# Side-chain changes in a minibinder against ribonuclease P protein component 2

A proline, unusual in occupying a helix, lay near the middle of the binding site on ribonuclease P protein component 2 from Methanobacterium. Helical surface extended to one side of it, and strands and loops to the other. The binder was a helical miniprotein of 63 residues.

Target sequence: MNQKLKILPPAMRDKKRYIAFELIFQGHMTREDVIDTIIEGSLYLYGACGTGKFDIWVVKLWKCGKNTSPHGNPDENYMRGIIRCRREEVDSVRAVLPTITRFRGKNVVFHTLGISGTIKSAIKNFIKL

Starting binder sequence: DIIKILEAIIEILRYIIEILLQRIEREPGDSSELKDILYIVLVLLEILNYALYRIRQAEERRQ

A model of the two together, with the target as the first chain:
Amino acid sequence: MNQKLKILPPAMRDKKRYIAFELIFQGHMTREDVIDTIIEGSLYLYGACGTGKFDIWVVKLWKCGKNTSPHGNPDENYMRGIIRCRREEVDSVRAVLPTITRFRGKNVVFHTLGISGTIKSAIKNFIKL
Amino acid sequence: DIIKILEAIIEILRYIIEILLQRIEREPGDSSELKDILYIVLVLLEILNYALYRIRQAEERRQ
């Protein structure tokens, strides 16, 4: 009940959603590589017109050291990050990440950690574990 | 071949996801069950994708 009573007009609460993710990859990936990987995946599933309406934006990325590997494999590189997209498109955008298996001939894996309405909540609940 | 089998299953799941997304778009007011199914398929795809990642990585190290 209380959560429903807190629903504000769309202009005040935001029109965005934030998807927290973990990226496992081989070699080196820059912020631009991460952006390219996600956009290429979206283009494959939805095309240019579909992708254009999502308003996808990589908000933040954190490179994790090998000592912080959640899977215990020292040969894997890890990042965590946050994607912003339009609220009404969140289901479409979150579907992109699991479908991505390779980037420029190297293996990659995205795990969705969670979705929230604010960056602060995304960091608190999914990034800072 | 395990890699080929996993790749085929992943492609089937991608196709299912596309169908689910199309259905949800057509019936936005009555799509909660379809969204539940979508989330389950997405979780399965993440699990399989990581399994494929690990198997491909092992094959690359043998080369």

All complexes were modelled, and all effects on binding were estimated from those models rather than measured.

The binder's second helix crossed that proline, target P98, while its first helix lay against target L45, Y46 and T99. Each candidate was built from and compared with the best design so far, called the template.

## The flank around target D91 and Y46

The change L38S replaced a leucine in the binder's second helix that had no consistent contact with the target. It was predicted to be tolerated, without real gain, and was not retained. Serine made no steady contact either. Binder R14 lost its packing on target T99 and binder Y39 its hydrogen bond to target D91, at little apparent cost.

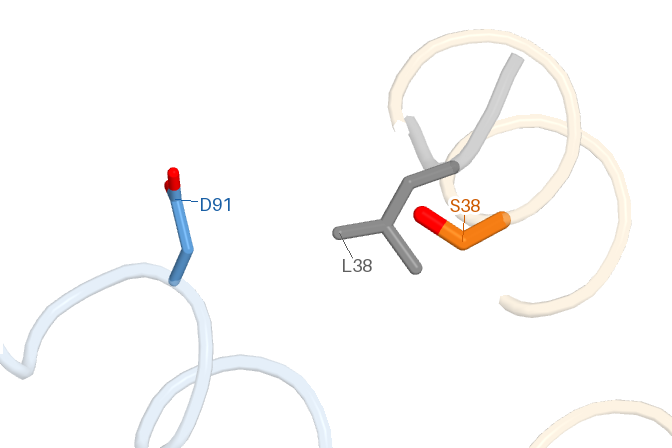
L38S near target D91, with the old side chain in gray, the new one in orange and target residues in blue. Only one of the repeated predictions is pictured each time, with dashes for its possible hydrogen bonds; a bond that most other predictions lack is treated as absent in the text.

R14E and E25F were introduced together in the first helix. Binder R14 had packed on target T99 and hydrogen-bonded to its backbone, and binder E25 had formed a salt bridge with target K53. The pair was predicted to be severely damaging and was discarded. No reliable binding arrangement emerged. Glutamate cannot replace arginine as a hydrogen-bond donor, and phenylalanine cannot pair with a charge, so either change could have been responsible.

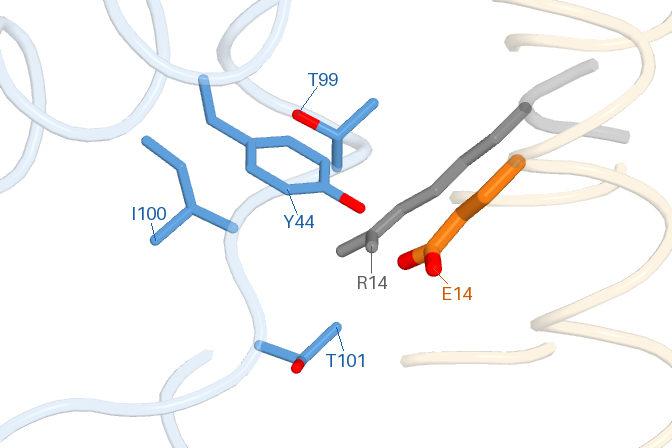
R14E beside target Y44, T99, I100 and T101.

Binder L21, which rested on target Y46, was exchanged for its isomer in L21I. This was predicted to be advantageous, and the candidate became the template. Isoleucine kept the Y46 contact and added target S92, while binder I10 gained packing on target T101 and binder E11 a hydrogen bond to target Y44. The new branching may have seated the first helix better, although it also brought binder E25 near the like-charged target E89.

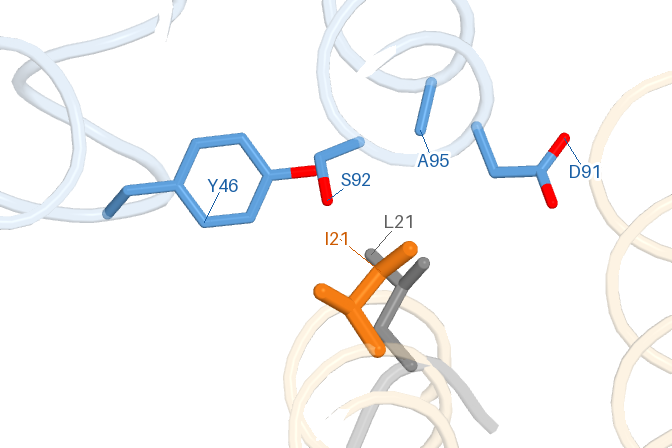
L21I among target Y46, D91, S92 and A95.

## The surface around target P98 and T101

The same exchange was made in the second helix as L42I, where leucine had packed against target R94, A95 and P98. Here the prediction was of severe damage, and leucine stayed. Isoleucine touched R94 and A95 but missed P98. Binder E46 gained a salt bridge to R94 but lost its hydrogen bond to the target T112 backbone, and the salt bridge from binder K35 to target D91 and the packing of binder I10 disappeared. Branching close to the backbone probably suited this patch poorly.

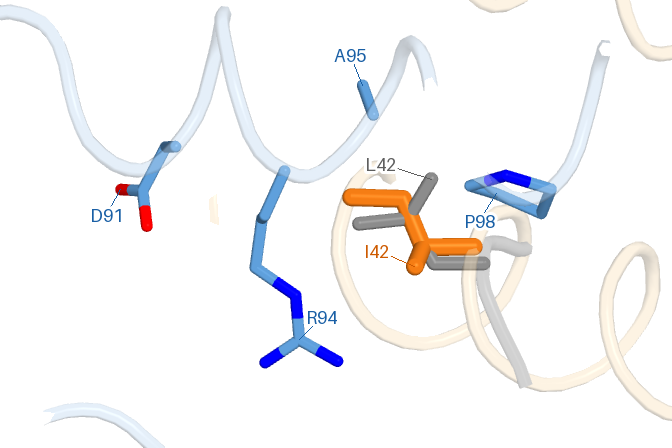
L42I with target D91, R94, A95 and P98.

L42K put lysine in place of the same leucine on target R94, A95 and P98. It too was predicted to be highly damaging and was rejected. The binder could not be placed with confidence, plausibly because a charge had entered a nonpolar contact beside the positive R94. Both results suggested a need for leucine's shape as well as its hydrophobicity.

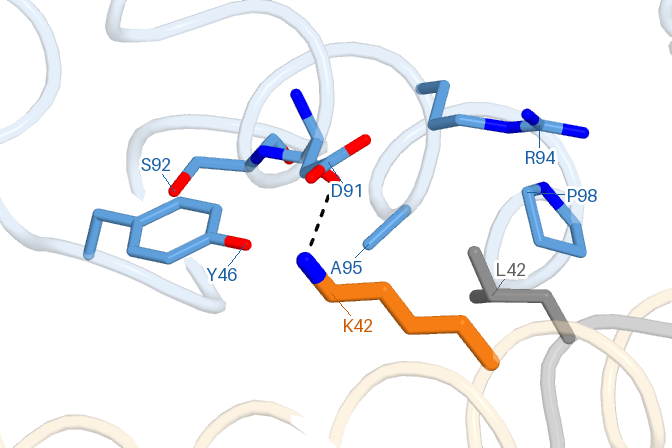
L42K with surrounding target residues, including R94, A95 and P98.

One turn along, L45A shortened a binder leucine that lay on target P98 and T99. The smaller residue was predicted to be advantageous and was carried forward. Alanine touched only P98. Binder E11 gained packing on target Y44, whereas binder E46 lost its packing on P98 and one hydrogen bond to target T112. The contacts did not readily explain the gain, though leucine may have crowded this spot.

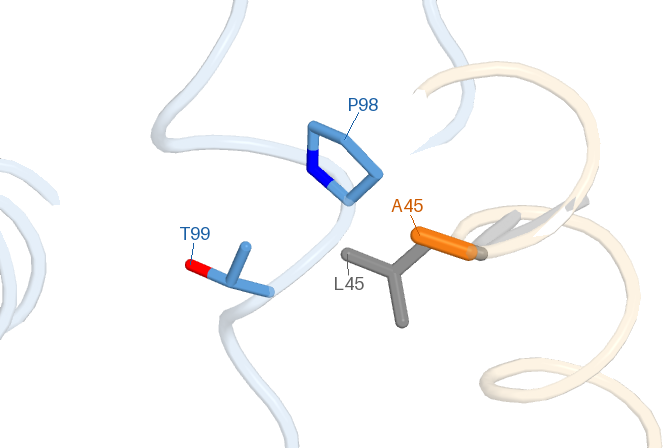
L45A facing target P98 and T99.

N49P replaced a binder asparagine that hydrogen-bonded to the backbone of target P98 and I100 and packed on T101. Severe damage was predicted, and the template was kept. No dependable complex was obtained. Proline lacks the backbone amide hydrogen that a helix uses, so it probably distorted the second helix in the middle of the interface.

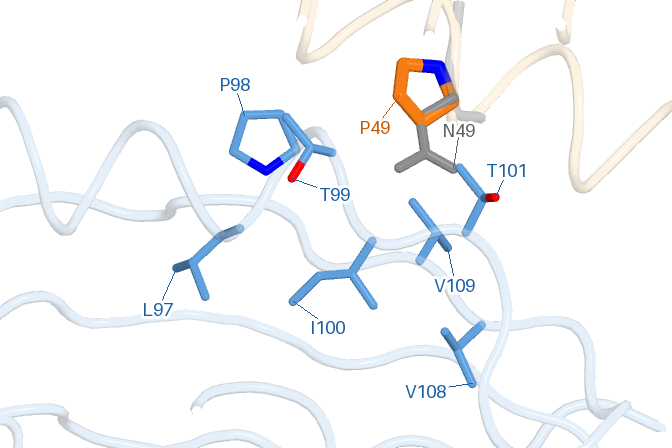
N49P near target P98, I100, T101 and V109.

In the first helix, I10T altered a binder isoleucine that leaned on target T101. The candidate was set aside because the change was predicted to be damaging. Threonine only grazed T101, suggesting that a smaller, more polar side chain covered it less well. Binder N49 gained packing on target V109, but binder N49 and R56 lost hydrogen bonds to the target backbone at P98 and T101, respectively, and binder R14 left target L45.

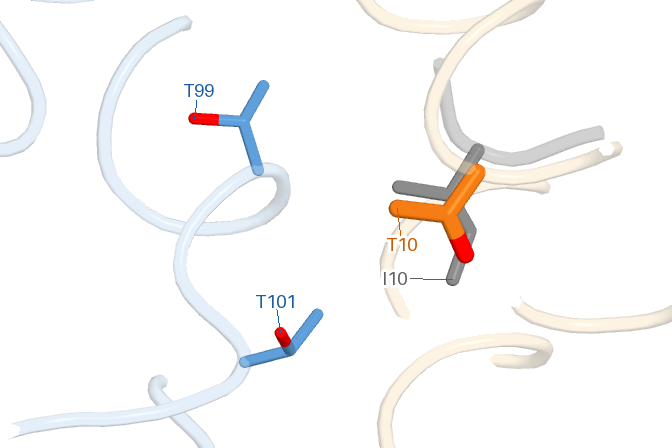
I10T next to target T99 and T101.

The next candidate combined E18R with N49A. Binder E18 had scarcely reached target L45, while binder N49 still bonded to the backbone of target P98 and I100 and packed on T101. Together the changes were predicted to be advantageous, and both entered the template. Arginine donated a hydrogen bond to the target L45 backbone, and alanine lightly brushed P98, T101 and V109. Farther along, binder R54 formed a salt bridge and binder Q57 a hydrogen bond with target E76. Neither change could be credited alone, but the asparagine's hydrogen bonds were dispensable in this setting, consistent with proline having harmed the helix itself.

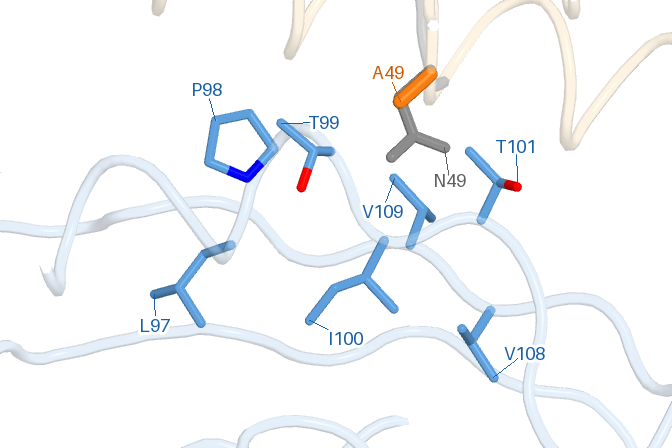
N49A with nearby target residues, including P98, I100, T101 and V109.

## The target strands and the rim of the site

E46H replaced a binder glutamate that packed on target H111 and hydrogen-bonded to the T112 backbone. Histidine was predicted to be tolerated but offered no advantage, so glutamate remained. The ring packed on P98 and H111 and hydrogen-bonded to T112, and binder L38 came to touch target D91. A polar side chain apparently sufficed here without a negative charge.

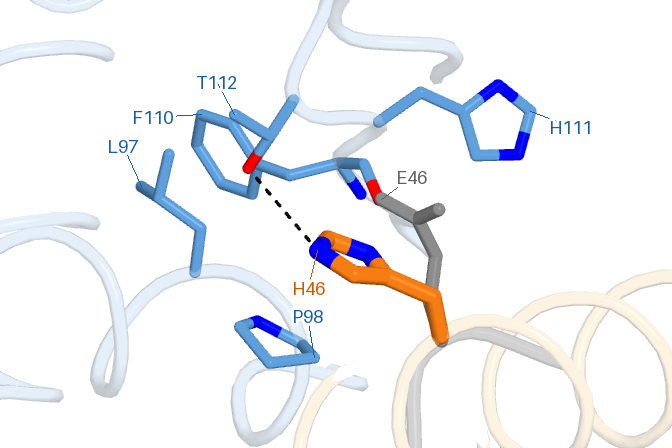
E46H beside target P98, H111 and T112.

I21M and R56Y altered both helices at once. Binder I21 had contacted target Y46, D91 and S92. Binder R56 had hydrogen-bonded to the target T101 backbone and packed on N107 and the similarly charged R102. The combination was predicted to be damaging and was dropped. Methionine lost Y46, and tyrosine kept only N107. Binder R54 and Q57 released target E76, and binder E60 its hydrogen bond to N107. New contacts from binder I10 and R18, and relief of the charge repulsion, seemingly did not compensate, although the cost could not be assigned to either change.

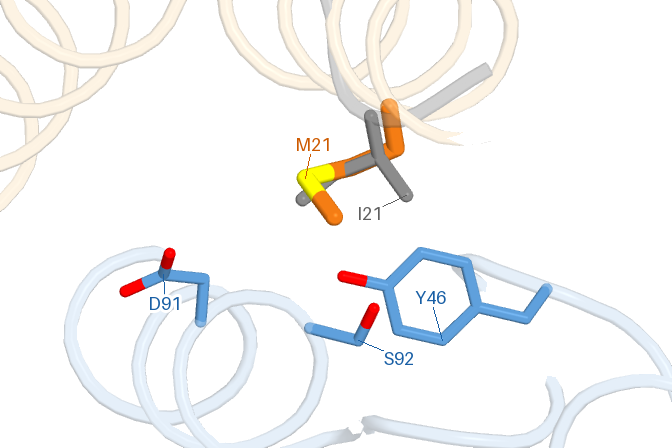
I21M against target Y46, D91 and S92.

Near the binder's C-terminus, R54Y and R61F replaced one arginine that paired with target E76 and another that only skimmed target N73 and D75. Predicted binding hardly moved, and the tolerated pair was not adopted. Tyrosine packed on E76 and hydrogen-bonded to it, while phenylalanine lay on N73. These contacts may have offset the lost salt bridge.

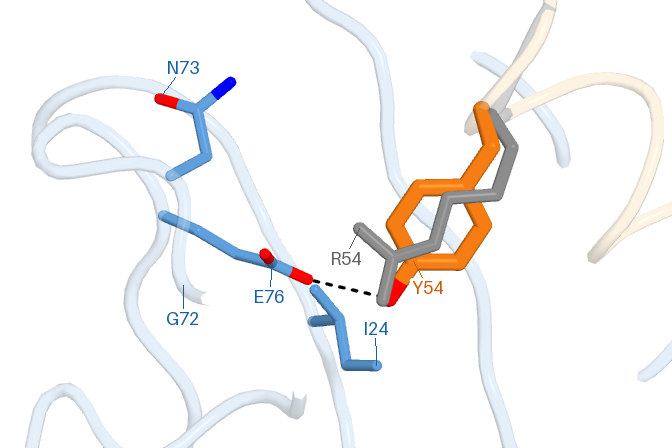
R54Y with target I24, G72, N73 and E76.

Y53F removed the hydroxyl from a binder tyrosine that covered target I24, E76, N107, V108 and V109 and hydrogen-bonded to E76. The loss was predicted to be tolerated, leaving the template as it was. Phenylalanine gave up E76 but retained all the strand contacts, which suggested that the ring mattered more than the hydroxyl.

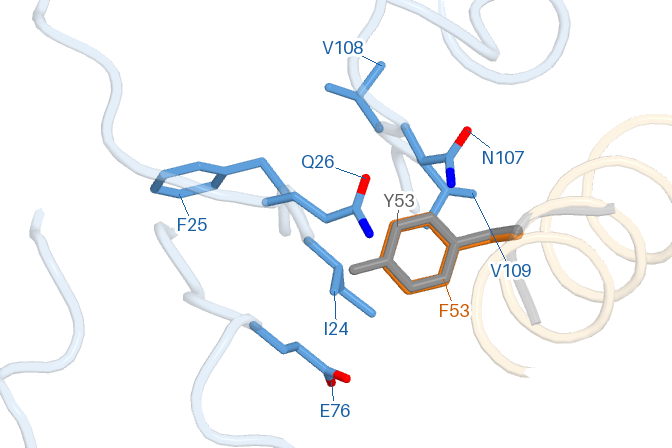
Y53F over target I24, E76, N107, V108 and V109.

Y39R was paired with A49W. Binder Y39 had packed on and hydrogen-bonded to target D91, and binder A49 had been in slight contact with target P98, T101 and V109. This candidate was rejected, its changes predicted to be severely damaging. Modelling yielded no convincing placement. Tryptophan may have been too large for the space that held alanine or asparagine, but the loss of tyrosine could equally have contributed.

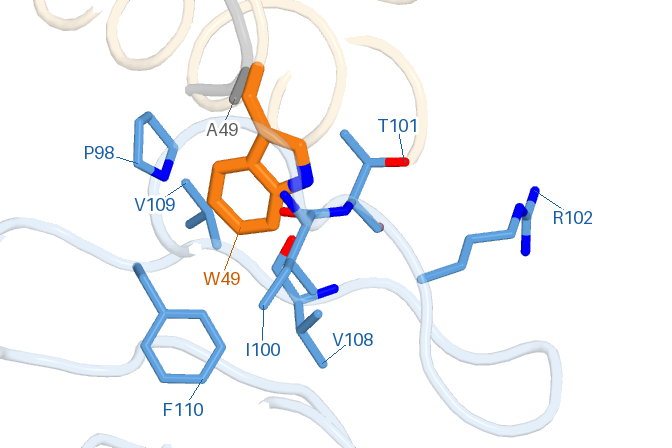
A49W laid onto the earlier design's pose, near target P98, I100, T101 and V109.

A51M enlarged a binder alanine with no persistent target contact. It was predicted to be neutral and was not kept. Methionine likewise found no partner, presumably because this position faced away from the target.

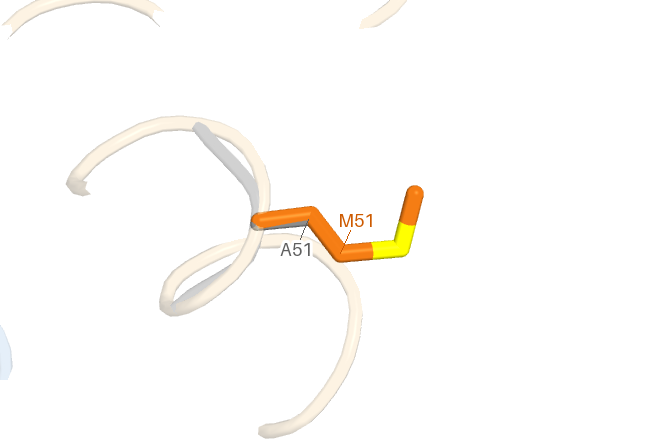
A51M, with no target residue close enough to be drawn.

Y50L substituted leucine for a binder tyrosine lying across target I24, V109 and H111. The prediction was that this would be tolerated, without improving on the template. Leucine retained only V109, so the ring's wider coverage appeared to add little.

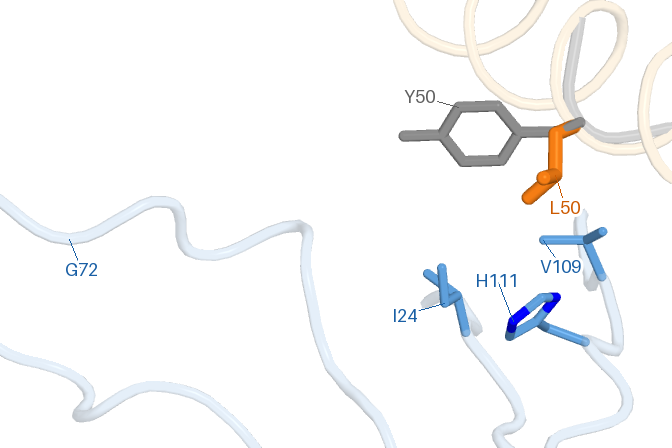
Y50L near target I24, V109 and H111.

## What the predictions favored

The best design carried E18R, L21I, L45A and N49A. It was predicted to bind far better than the starting design, with a confidently modelled interface.

Final binder sequence: DIIKILEAIIEILRYIIRILIQRIEREPGDSSELKDILYIVLVLAEILAYALYRIRQAEERRQ

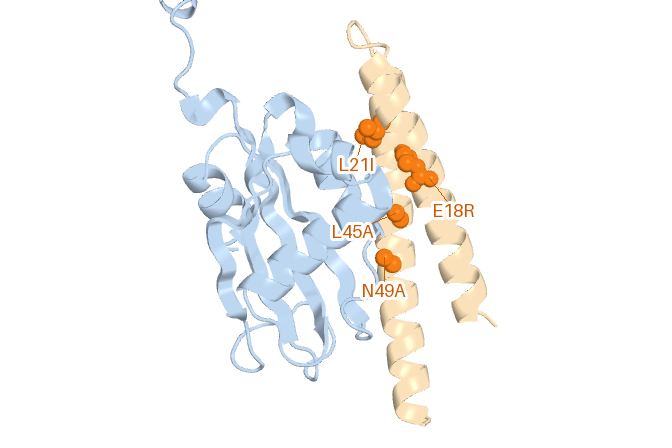
The whole final complex, with the target in pale blue, the binder in pale orange and side chains that differ from the start as orange spheres.

At the centre, the predictions favored leucine at binder position 42, against target R94, A95 and P98, followed by alanine at 45. Alanine at 49 was favored jointly with arginine at 18, which reached the target L45 backbone. In the first helix, isoleucine was preferred at 21, against target Y46 and S92, and over threonine at 10.

Binder R14, E25, Y39 and R56 supplied polar contacts to target T99, K53, D91 and T101, respectively. They appeared worth keeping, although each was changed only as part of a pair. The strand side allowed more freedom: glutamate or histidine at binder position 46, tyrosine or leucine at 50, and tyrosine or phenylalanine at 53. Positions 38, 51, 54 and 61 accepted the alternatives tried without benefit.

The predictions argued most strongly against isoleucine or lysine at 42, proline at 49, and the combinations R14E with E25F and Y39R with A49W. Around target P98, they favored side chains that fitted closely over those that simply made more contacts.